Mutations in a minibinder against Microvirga haloacid dehalogenase

The target is haloacid dehalogenase from Microvirga.

Target sequence: MRPKMLFFDVGETLVSEERLWTSWAEWLRVPVGEFFAAMGSVIERKCDYREVFGYFRSDFDLAKEREERAKAGLPFGFLASDLFPDTVPTLQWARAQGYRLGLGGNHSLATENFLRGLDADVEIIGSAERWGFSKPDPRFFETIIRDSGLDPQDIAYIGDRIDNDVLPALALGMQAIHVERGPWGVIQARWPEAERVRLRIKTLSDLKAVLGHSS

Starting binder sequence: MPSLREFGRSPLGRRALRRLSREEGRERMKAAVKAFLPGYDDEEAERAFRAFARKHPEIFRRD

Structure prediction before any mutation:
């Protein structure tokens, strides 16, 4: 059944995180390939991403390093250049088909401001910072359901993480579409838990077919 | 098939399944490198993974 609302995660769904992670590898003076191999190991082992830094510096303090990066003038947050080429066209296509749109995830108010700048007619923009709950906490998804006024089955949550996006959305009766793109998406698509996923895409352009639209 | 299920529980079957799991995990981690760095080919991803794994052999130790 086609949903009435499409709700999109942000990282590795609407934007590539390559630039921001590469900046961290450069900051640590680690070859980018080795840094991303470390990230793959962290994801494969079901560890928190923050553990990646400990492979390269034994006394790493993320909060302190963020302060030092800010003093050095290094940006934190997304830029328009981080958008996947199909992000805005897909959002505009979805609106033209009559889908209601939501965007959000485990992000700050700064990310909300970035999202508001997109050329798309978005009804709900949310973040863990504004709502007070981070995925996979069910209250994040309950806020989407409440703010939309829709039955859960009329909302499709679209995200790259099986653990943070797909499973929690399914548990509340929402539809879920897994994005097999980016490091979490490609690793987690092979997990046993991914067998519960009925709908999977590799790019946002694939949504047309998965939602049953003809070209 | 009962024979396939019984094979998976045998000592030989368990060893084969563990070997496949390690190879699959290795392939997934290399795919993650390419997912971060789409310009990398398979050889570049393999070299990056080996360079990391050589410096951090503990990632292969379980239990």
């Amino acid at each position: 059944m086609r949903p009435k609302m499409l709700f999109f995660d942000v990282g590795e769904t609407l934007v590539s995180e390559e630039r921001l992670w590469t900046s961290w590898a450069e900051w640590l003076r680690v070859p980018v390939g080795e840094f991303f191999a470390a990230m793959g190991s962290v994801i494969e082992r079901k560890c928190d991403y923050r553990e990646v830094f400990g492979y390269f510096r034994s006394d790493f303090d993320l909060a302190k390093e963020r302060e030092e990066r800010a003093k050095a003038g290094l940006p934190f947050g997304f830029l328009a250049s981080d958008l996947f080429p199909d992000t805005v066209p897909t959002l505009q296509w979805a609106r033209a088909q009559g889908y209601r749109l939501g965007l959000g995830g485990n992000h700050s108010l700064a990310t909300e401001n970035f999202l508001r700048g997109l050329d798309a007619d978005v009804e709900i923009i949310g973040s863990a910072e504004r709502w007070g709950f981070s995925k996979p906490d069910p209250r994040f998804f309950e806020t989407i359901i409440r703010d939309s006024g829709l039955d859960p089955q009329d909302i499709a949550y679209i995200g790259d993480r099986i653990d943070n996006d797909v499973l929690p959305a399914l548990a509340l009766g929402m539809q879920a579409i897994h994005v097999e793109r980016g490091p979490w998406g490609v690793i987690q698509a092979r997990w046993p838990e991914a067998e519960r996923v009925r709908l999977r895409i590799k790019t946002l352009s694939d949504l047309k077919a998965v939602l049953g639209h003809s070209s | 098939m009962p024979s396939l299920r019984e094979f998976g529980r045998s000592p030989l079957g368990r060893r084969a399944l563990r070997r496949l799991s390690r190879e699959e995990g290795r392939e997934r981690m290399k795919a993650a490198v390419k997912a971060f760095l789409p310009g990398y080919d398979d050889e570049e991803a393999e070299r990056a993974f080996r360079a990391f794994a050589r410096k951090h052999p503990e990632i292969f130790r379980r239990d």

All structures and binding outcomes described here are computed predictions, with no experimental support.

With histidine in place of Phe52 and lysine in place of Glu58, the binder is predicted to hold the target about as well as the starting sequence, which remains the working design. Phe52, in the binder's third helix, lies against target Glu34, Ala37, Ala38, Ser41, Tyr55 and Phe56. The smaller histidine ring loses Glu34 and Phe56 but covers the rest, while binder Tyr40 gains a hydrogen bond to the backbone of target Gly33. Loop position 58 gives up only a marginal contact with target Tyr55.

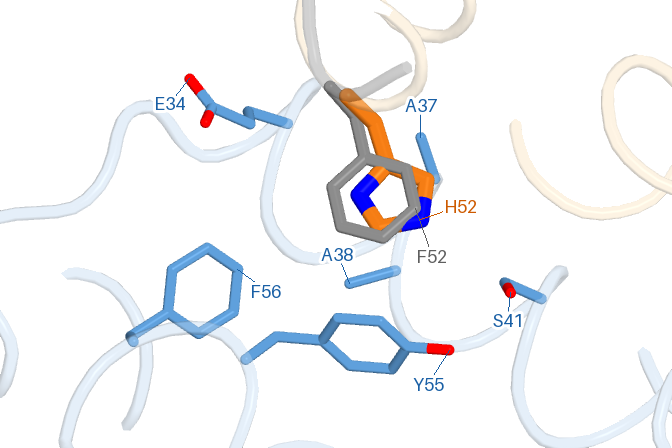
Histidine in place of binder Phe52, with the old side chain gray, the new one orange and target residues, including Ala37 and Tyr55, blue. In every panel, a dashed line is a polar contact in that particular model; a bond that most other predictions lack is treated as absent in the text.

The complex formed with methionine in place of binder Phe52 is predicted to be less tight than that of the working design. Methionine still reaches target Glu34, Ala37, Ala38 and Phe56 but loses Ser41 and Tyr55. Histidine retains both, which suggests that a flat ring fills this site better than a flexible chain.

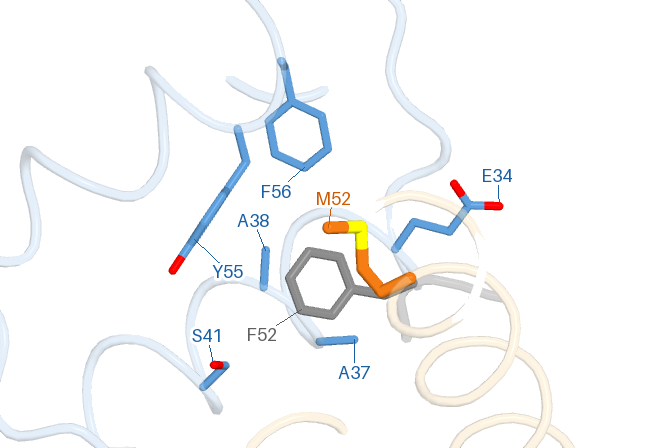
Methionine in place of binder Phe52, near target Ser41, Tyr55 and Phe56.

Against the target, the form with leucine in place of binder Ala32 is predicted to perform far worse than the working design. The alanine, in the second helix, rests against target Pro183 and Ile187. The mutant cannot be placed reliably on the target, so crowding by the larger side chain is only a plausible explanation.

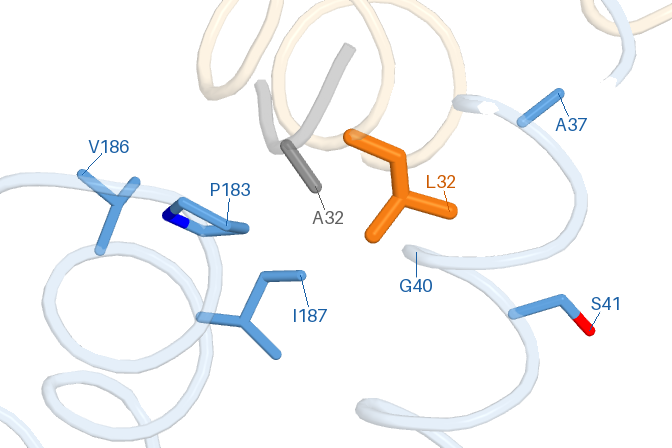
Leucine in place of binder Ala32, near target Gly40, Pro183 and Ile187.

With aspartate in place of binder Arg28 and glycine in place of Glu58, the target is expected to be bound about as well as before, and neither mutation is kept. Arg28, in the second helix, forms a salt bridge with target Glu44. Aspartate puts a like charge beside that glutamate but pairs with target Arg190, so the effects may offset each other. Glycine at position 58 makes no lasting contact.

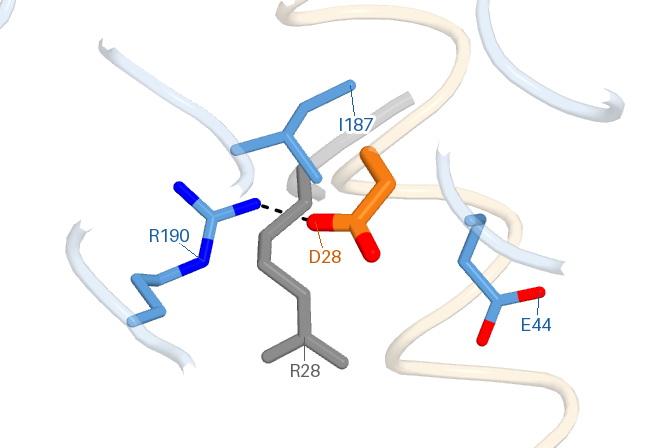
Aspartate in place of binder Arg28, near target Glu44, Ile187 and Arg190.

The mutant with isoleucine in place of both Ala32 and Val33 forms a weaker predicted complex than the working design. Binder position 33 still meets target Ala37, whereas Ile32 exchanges target Pro183 for Gly40. The binder shifts, and its Ala35 also loses Pro183. Bulk at position 32 may displace the helix, although the two mutations are not separated here.

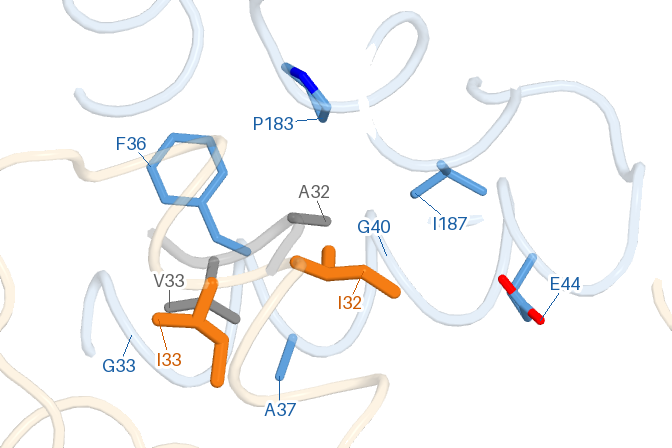
Isoleucine in place of binder Ala32 and Val33, near target Ala37, Gly40 and Pro183.

The form with tyrosine in place of binder Ala32 performs far worse in the prediction than the working design. Tyrosine reaches target Gly40 and hydrogen bonds to Glu44 but leaves Pro183, and binder Ala35 loses target Gly182 and Pro183 as the binder moves. The new bond apparently cannot make up for the disturbed packing.

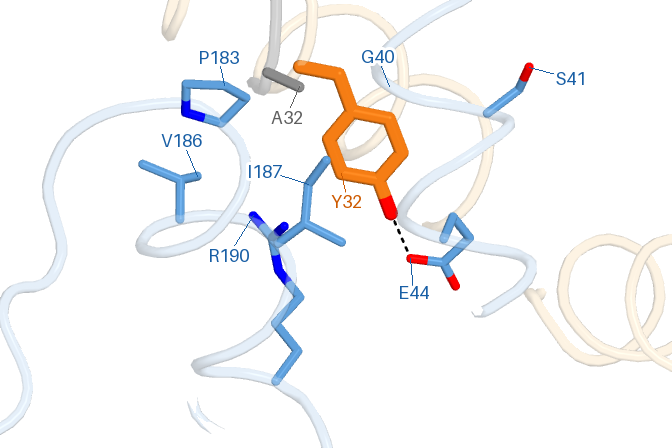
Tyrosine in place of binder Ala32, near target Gly40, Glu44 and Ile187.

With valine in place of binder Ala32, the target is expected to be bound far more weakly than by the working design. Valine keeps target Pro183 and Ile187 and adds Gly40, yet binder Ala35 loses target Pro183 and binder Phe36 loses target Met39. Even this modest enlargement seems to unsettle its neighbors, and β-branched residues also suit helices less well than alanine.

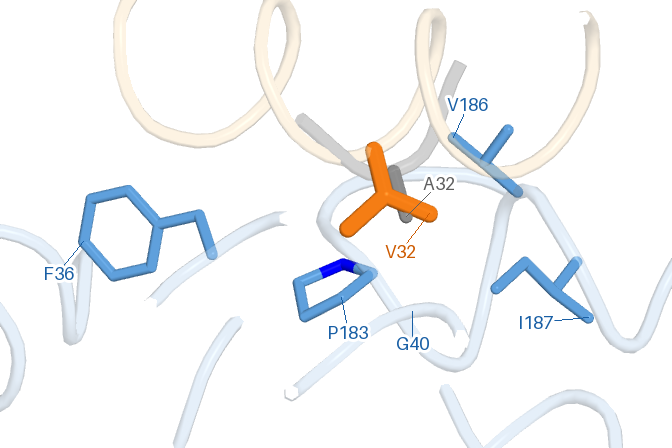
Valine in place of binder Ala32, near target Gly40, Pro183 and Ile187.

The complex formed with leucine in place of binder Ala32 and tyrosine in place of binder Phe36 is predicted to be tighter, and this mutant becomes the working design. The phenylalanine, in the second helix, sits among the nonpolar target residues Trp21, Phe36, Met39 and Pro183. With the binder repositioned, tyrosine hydrogen bonds to target Glu12 and the backbone of Glu18, while binder Leu32 lies against target Met39, Pro183 and Ile187. Because leucine alone is strongly unfavorable, the rescue can be assigned to tyrosine, whose hydroxyl probably anchors an arrangement with room for the leucine.

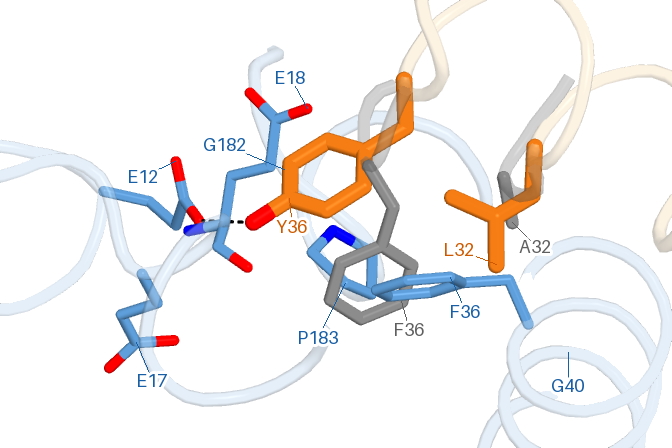
Tyrosine in place of binder Phe36 and leucine in place of Ala32, near target Glu12, Glu18 and Pro183.

Against the target, the form with glutamate in place of both Leu37 and Tyr40 is predicted to perform far worse than the working design. In this binder loop, Leu37 covers target Val32 and Phe36, and Tyr40 hydrogen bonds to the backbone of target Gly33. No reliable arrangement emerges for the mutant. Burying carboxylates against this nonpolar surface is probably costly, though the share of each mutation is unknown.

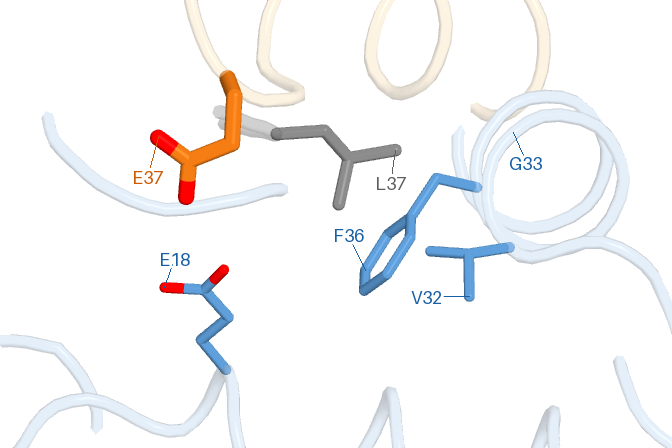
Glutamate in place of binder Leu37, overlaid on the earlier pose near target Val32, Gly33 and Phe36.

With leucine in place of binder Ala31, the target is predicted to be bound better, and the mutation joins the working design. From the second helix, alanine only grazes target Val186 and Arg190, whereas leucine settles against both. The gain plausibly comes from covering the valine and the aliphatic stem of the arginine, although the binder also shifts and its Glu6 meets target Arg66.

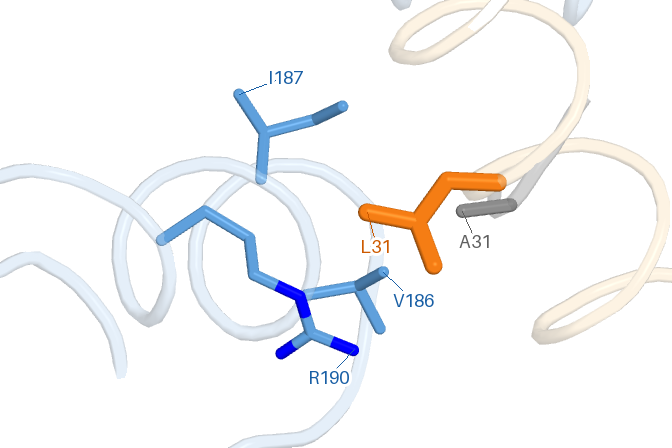
Leucine in place of binder Ala31, near target Val186, Ile187 and Arg190.

The mutant with asparagine in place of Pro38 and proline in place of Phe49 forms a far weaker predicted complex than the working design, with no dependable placement. The old contacts do not explain this, since binder Pro38 has no stable target partner and Phe49 only brushes target Ala37. The cause may lie in the binder's fold, as proline can disrupt the third helix and removing Pro38 may loosen the preceding loop.

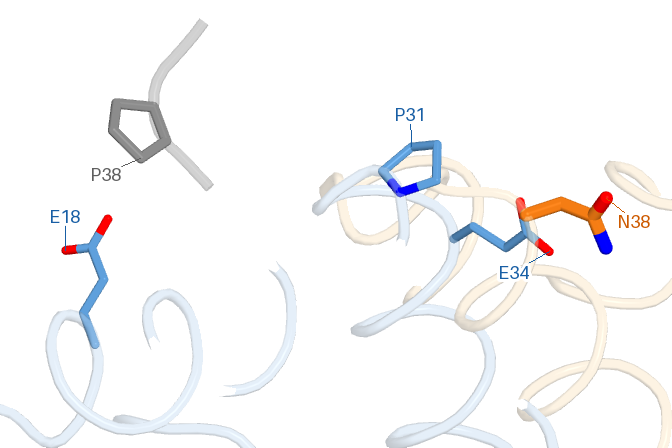
Asparagine in place of binder Pro38, overlaid on the earlier pose near target Glu18, Pro31 and Glu34.

The form with lysine in place of binder Met1 and arginine in place of Ala16 is computed to perform on a par with the working design and is not retained. Met1 lightly touches target Tyr49 and Asn106, and Ala16 lies against target Cys47. Neither replacement holds a contact, suggesting that these loop positions contribute little.

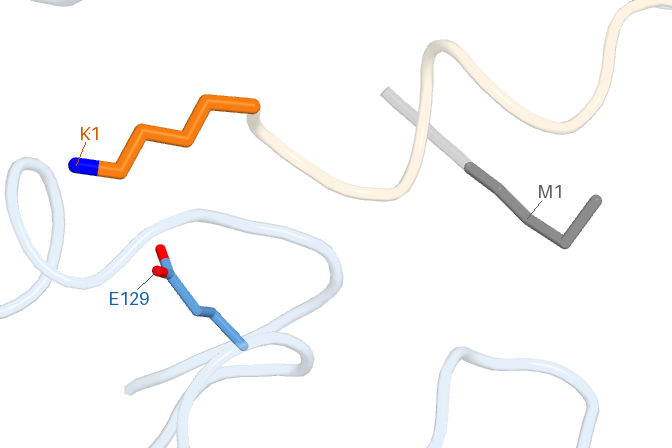
Lysine in place of binder Met1, with the earlier binder overlaid on the new pose and target Glu129 shown.

With alanine in place of both Arg28 and Leu32 of the binder, the target is expected to be bound better, and this mutant becomes the working design. Ala28 gives up the salt bridge but stays against target Glu44 and Ile187, and Ala32 only skims the surface that leucine occupied. Meanwhile binder Met29, Leu31 and Ala35 gain contacts with target Gly40, Ile187 and Gly182, respectively. Smaller side chains may let the helix seat more closely, but neither mutation can be credited alone.

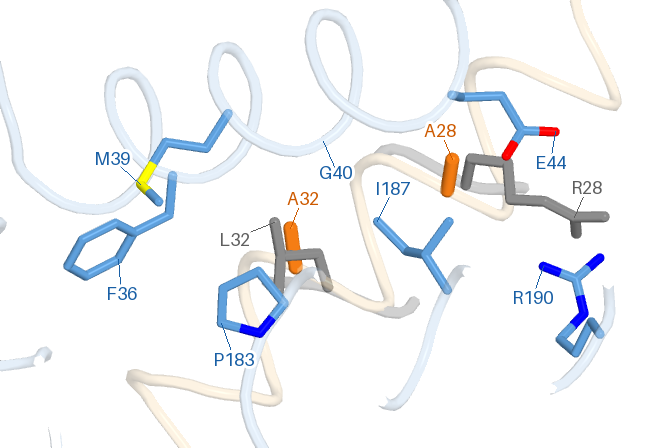
Alanine in place of binder Leu32 and Arg28, near target Glu44, Pro183 and Ile187.

The complex formed with arginine in place of binder Glu24 and tyrosine in place of Ala48 is predicted to be far less tight than that of the working design. Arg24, in the second helix, firms up a marginal contact with target Glu44. In the third helix, Ala48 lies against target Gly33, and tyrosine extends to Glu34 as well. However, the binder shifts, its Arg18 loses hydrogen bonds to target Glu44 and Arg45, and its Leu20 leaves Glu44. A large ring facing the glycine may wedge the partners apart, though the arginine could also contribute.

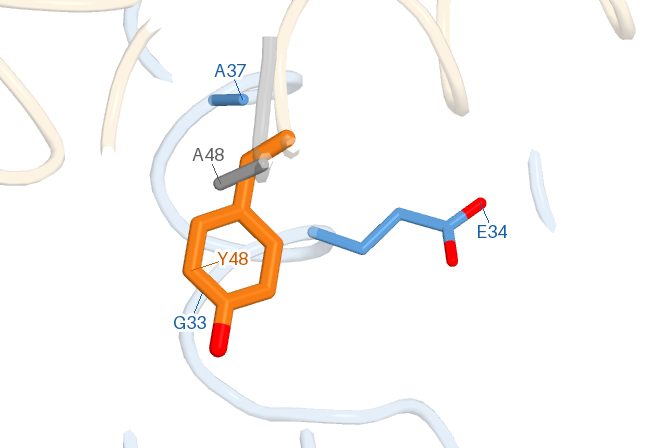
Tyrosine in place of binder Ala48, near target Gly33, Glu34 and Ala37.

Against the target, the form with glycine in place of binder Glu58 is predicted to roughly match the working design, which stays unchanged. Only a glancing contact with target Tyr55 disappears, consistent with the earlier tolerance of mutations at this loop position.

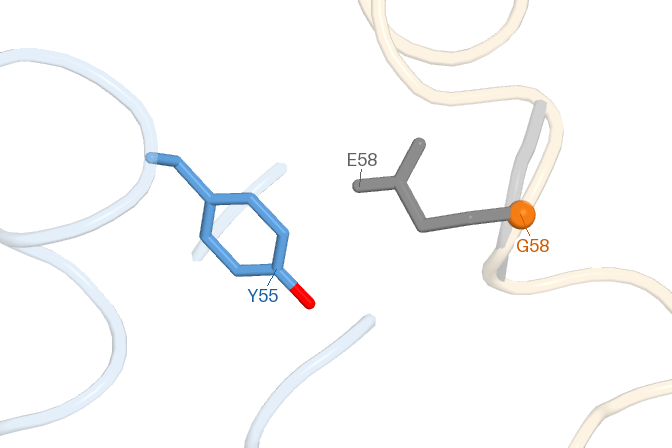
Glycine in place of binder Glu58, near target Tyr55.

With isoleucine in place of binder Pro2 and phenylalanine in place of Tyr36, the target is predicted to be bound about as well as by the working design, and neither mutation is adopted. Phenylalanine keeps target Trp21, Phe36, Met39 and Pro183 but loses Glu17, Glu18 and the hydrogen bond to Glu12. In the first helix, where proline has no stable partner, isoleucine reaches target Trp21, Trp24 and Phe53. This new packing may compensate for the missing hydroxyl, or the hydroxyl may matter less once position 32 is alanine again.

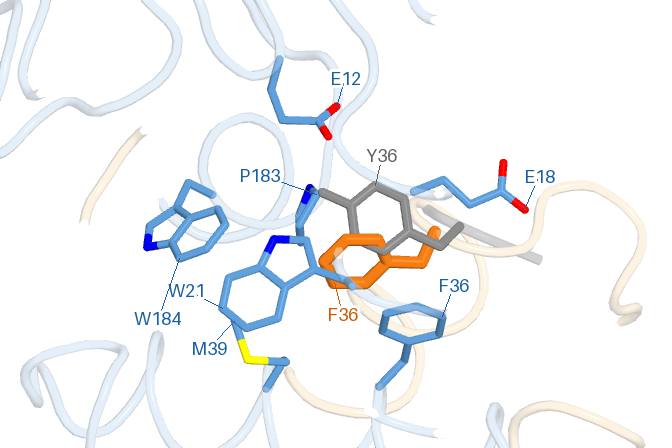
Phenylalanine in place of binder Tyr36, near target Glu12, Trp21 and Met39.

The best design overall carries alanine in place of Arg28, leucine in place of Ala31 and tyrosine in place of Phe36. Its interface is modeled with confidence, and it is predicted to bind far better than the starting design.

Final binder sequence: MPSLREFGRSPLGRRALRRLSREEGREAMKLAVKAYLPGYDDEEAERAFRAFARKHPEIFRRD

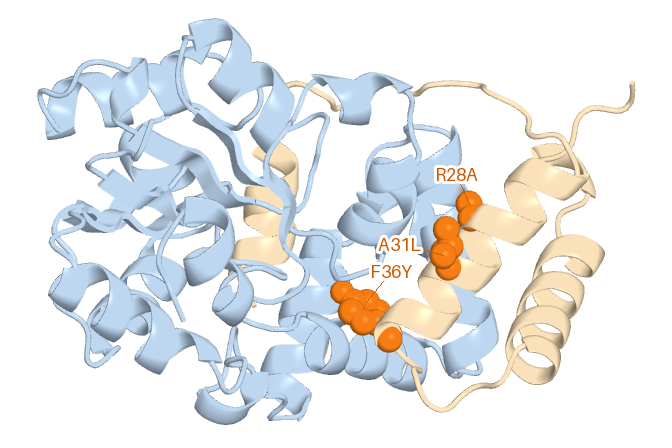
The final complex, with the target pale blue, the binder pale orange and side chains that differ from the start as orange spheres.

The predictions favor a binder whose second helix lies close against the target, with small residues at positions 28, 32 and 35 and a larger nonpolar residue at 31 reaching toward target Ile187 and Arg190. Binder position 36 suits an aromatic ring among target Trp21, Phe36, Met39 and Pro183, with tyrosine adding a hydrogen bond to Glu12. Also favored are a ring at binder position 52 against target Ser41 and Tyr55, a nonpolar residue at 37 and probably a small one at 48, whereas position 58 is permissive. The predictions argue against enlarging position 32, tolerated here only as leucine alongside Tyr36. On the less direct evidence of paired mutations, they also disfavor acidic residues at binder positions 37 and 40 and proline within the third helix.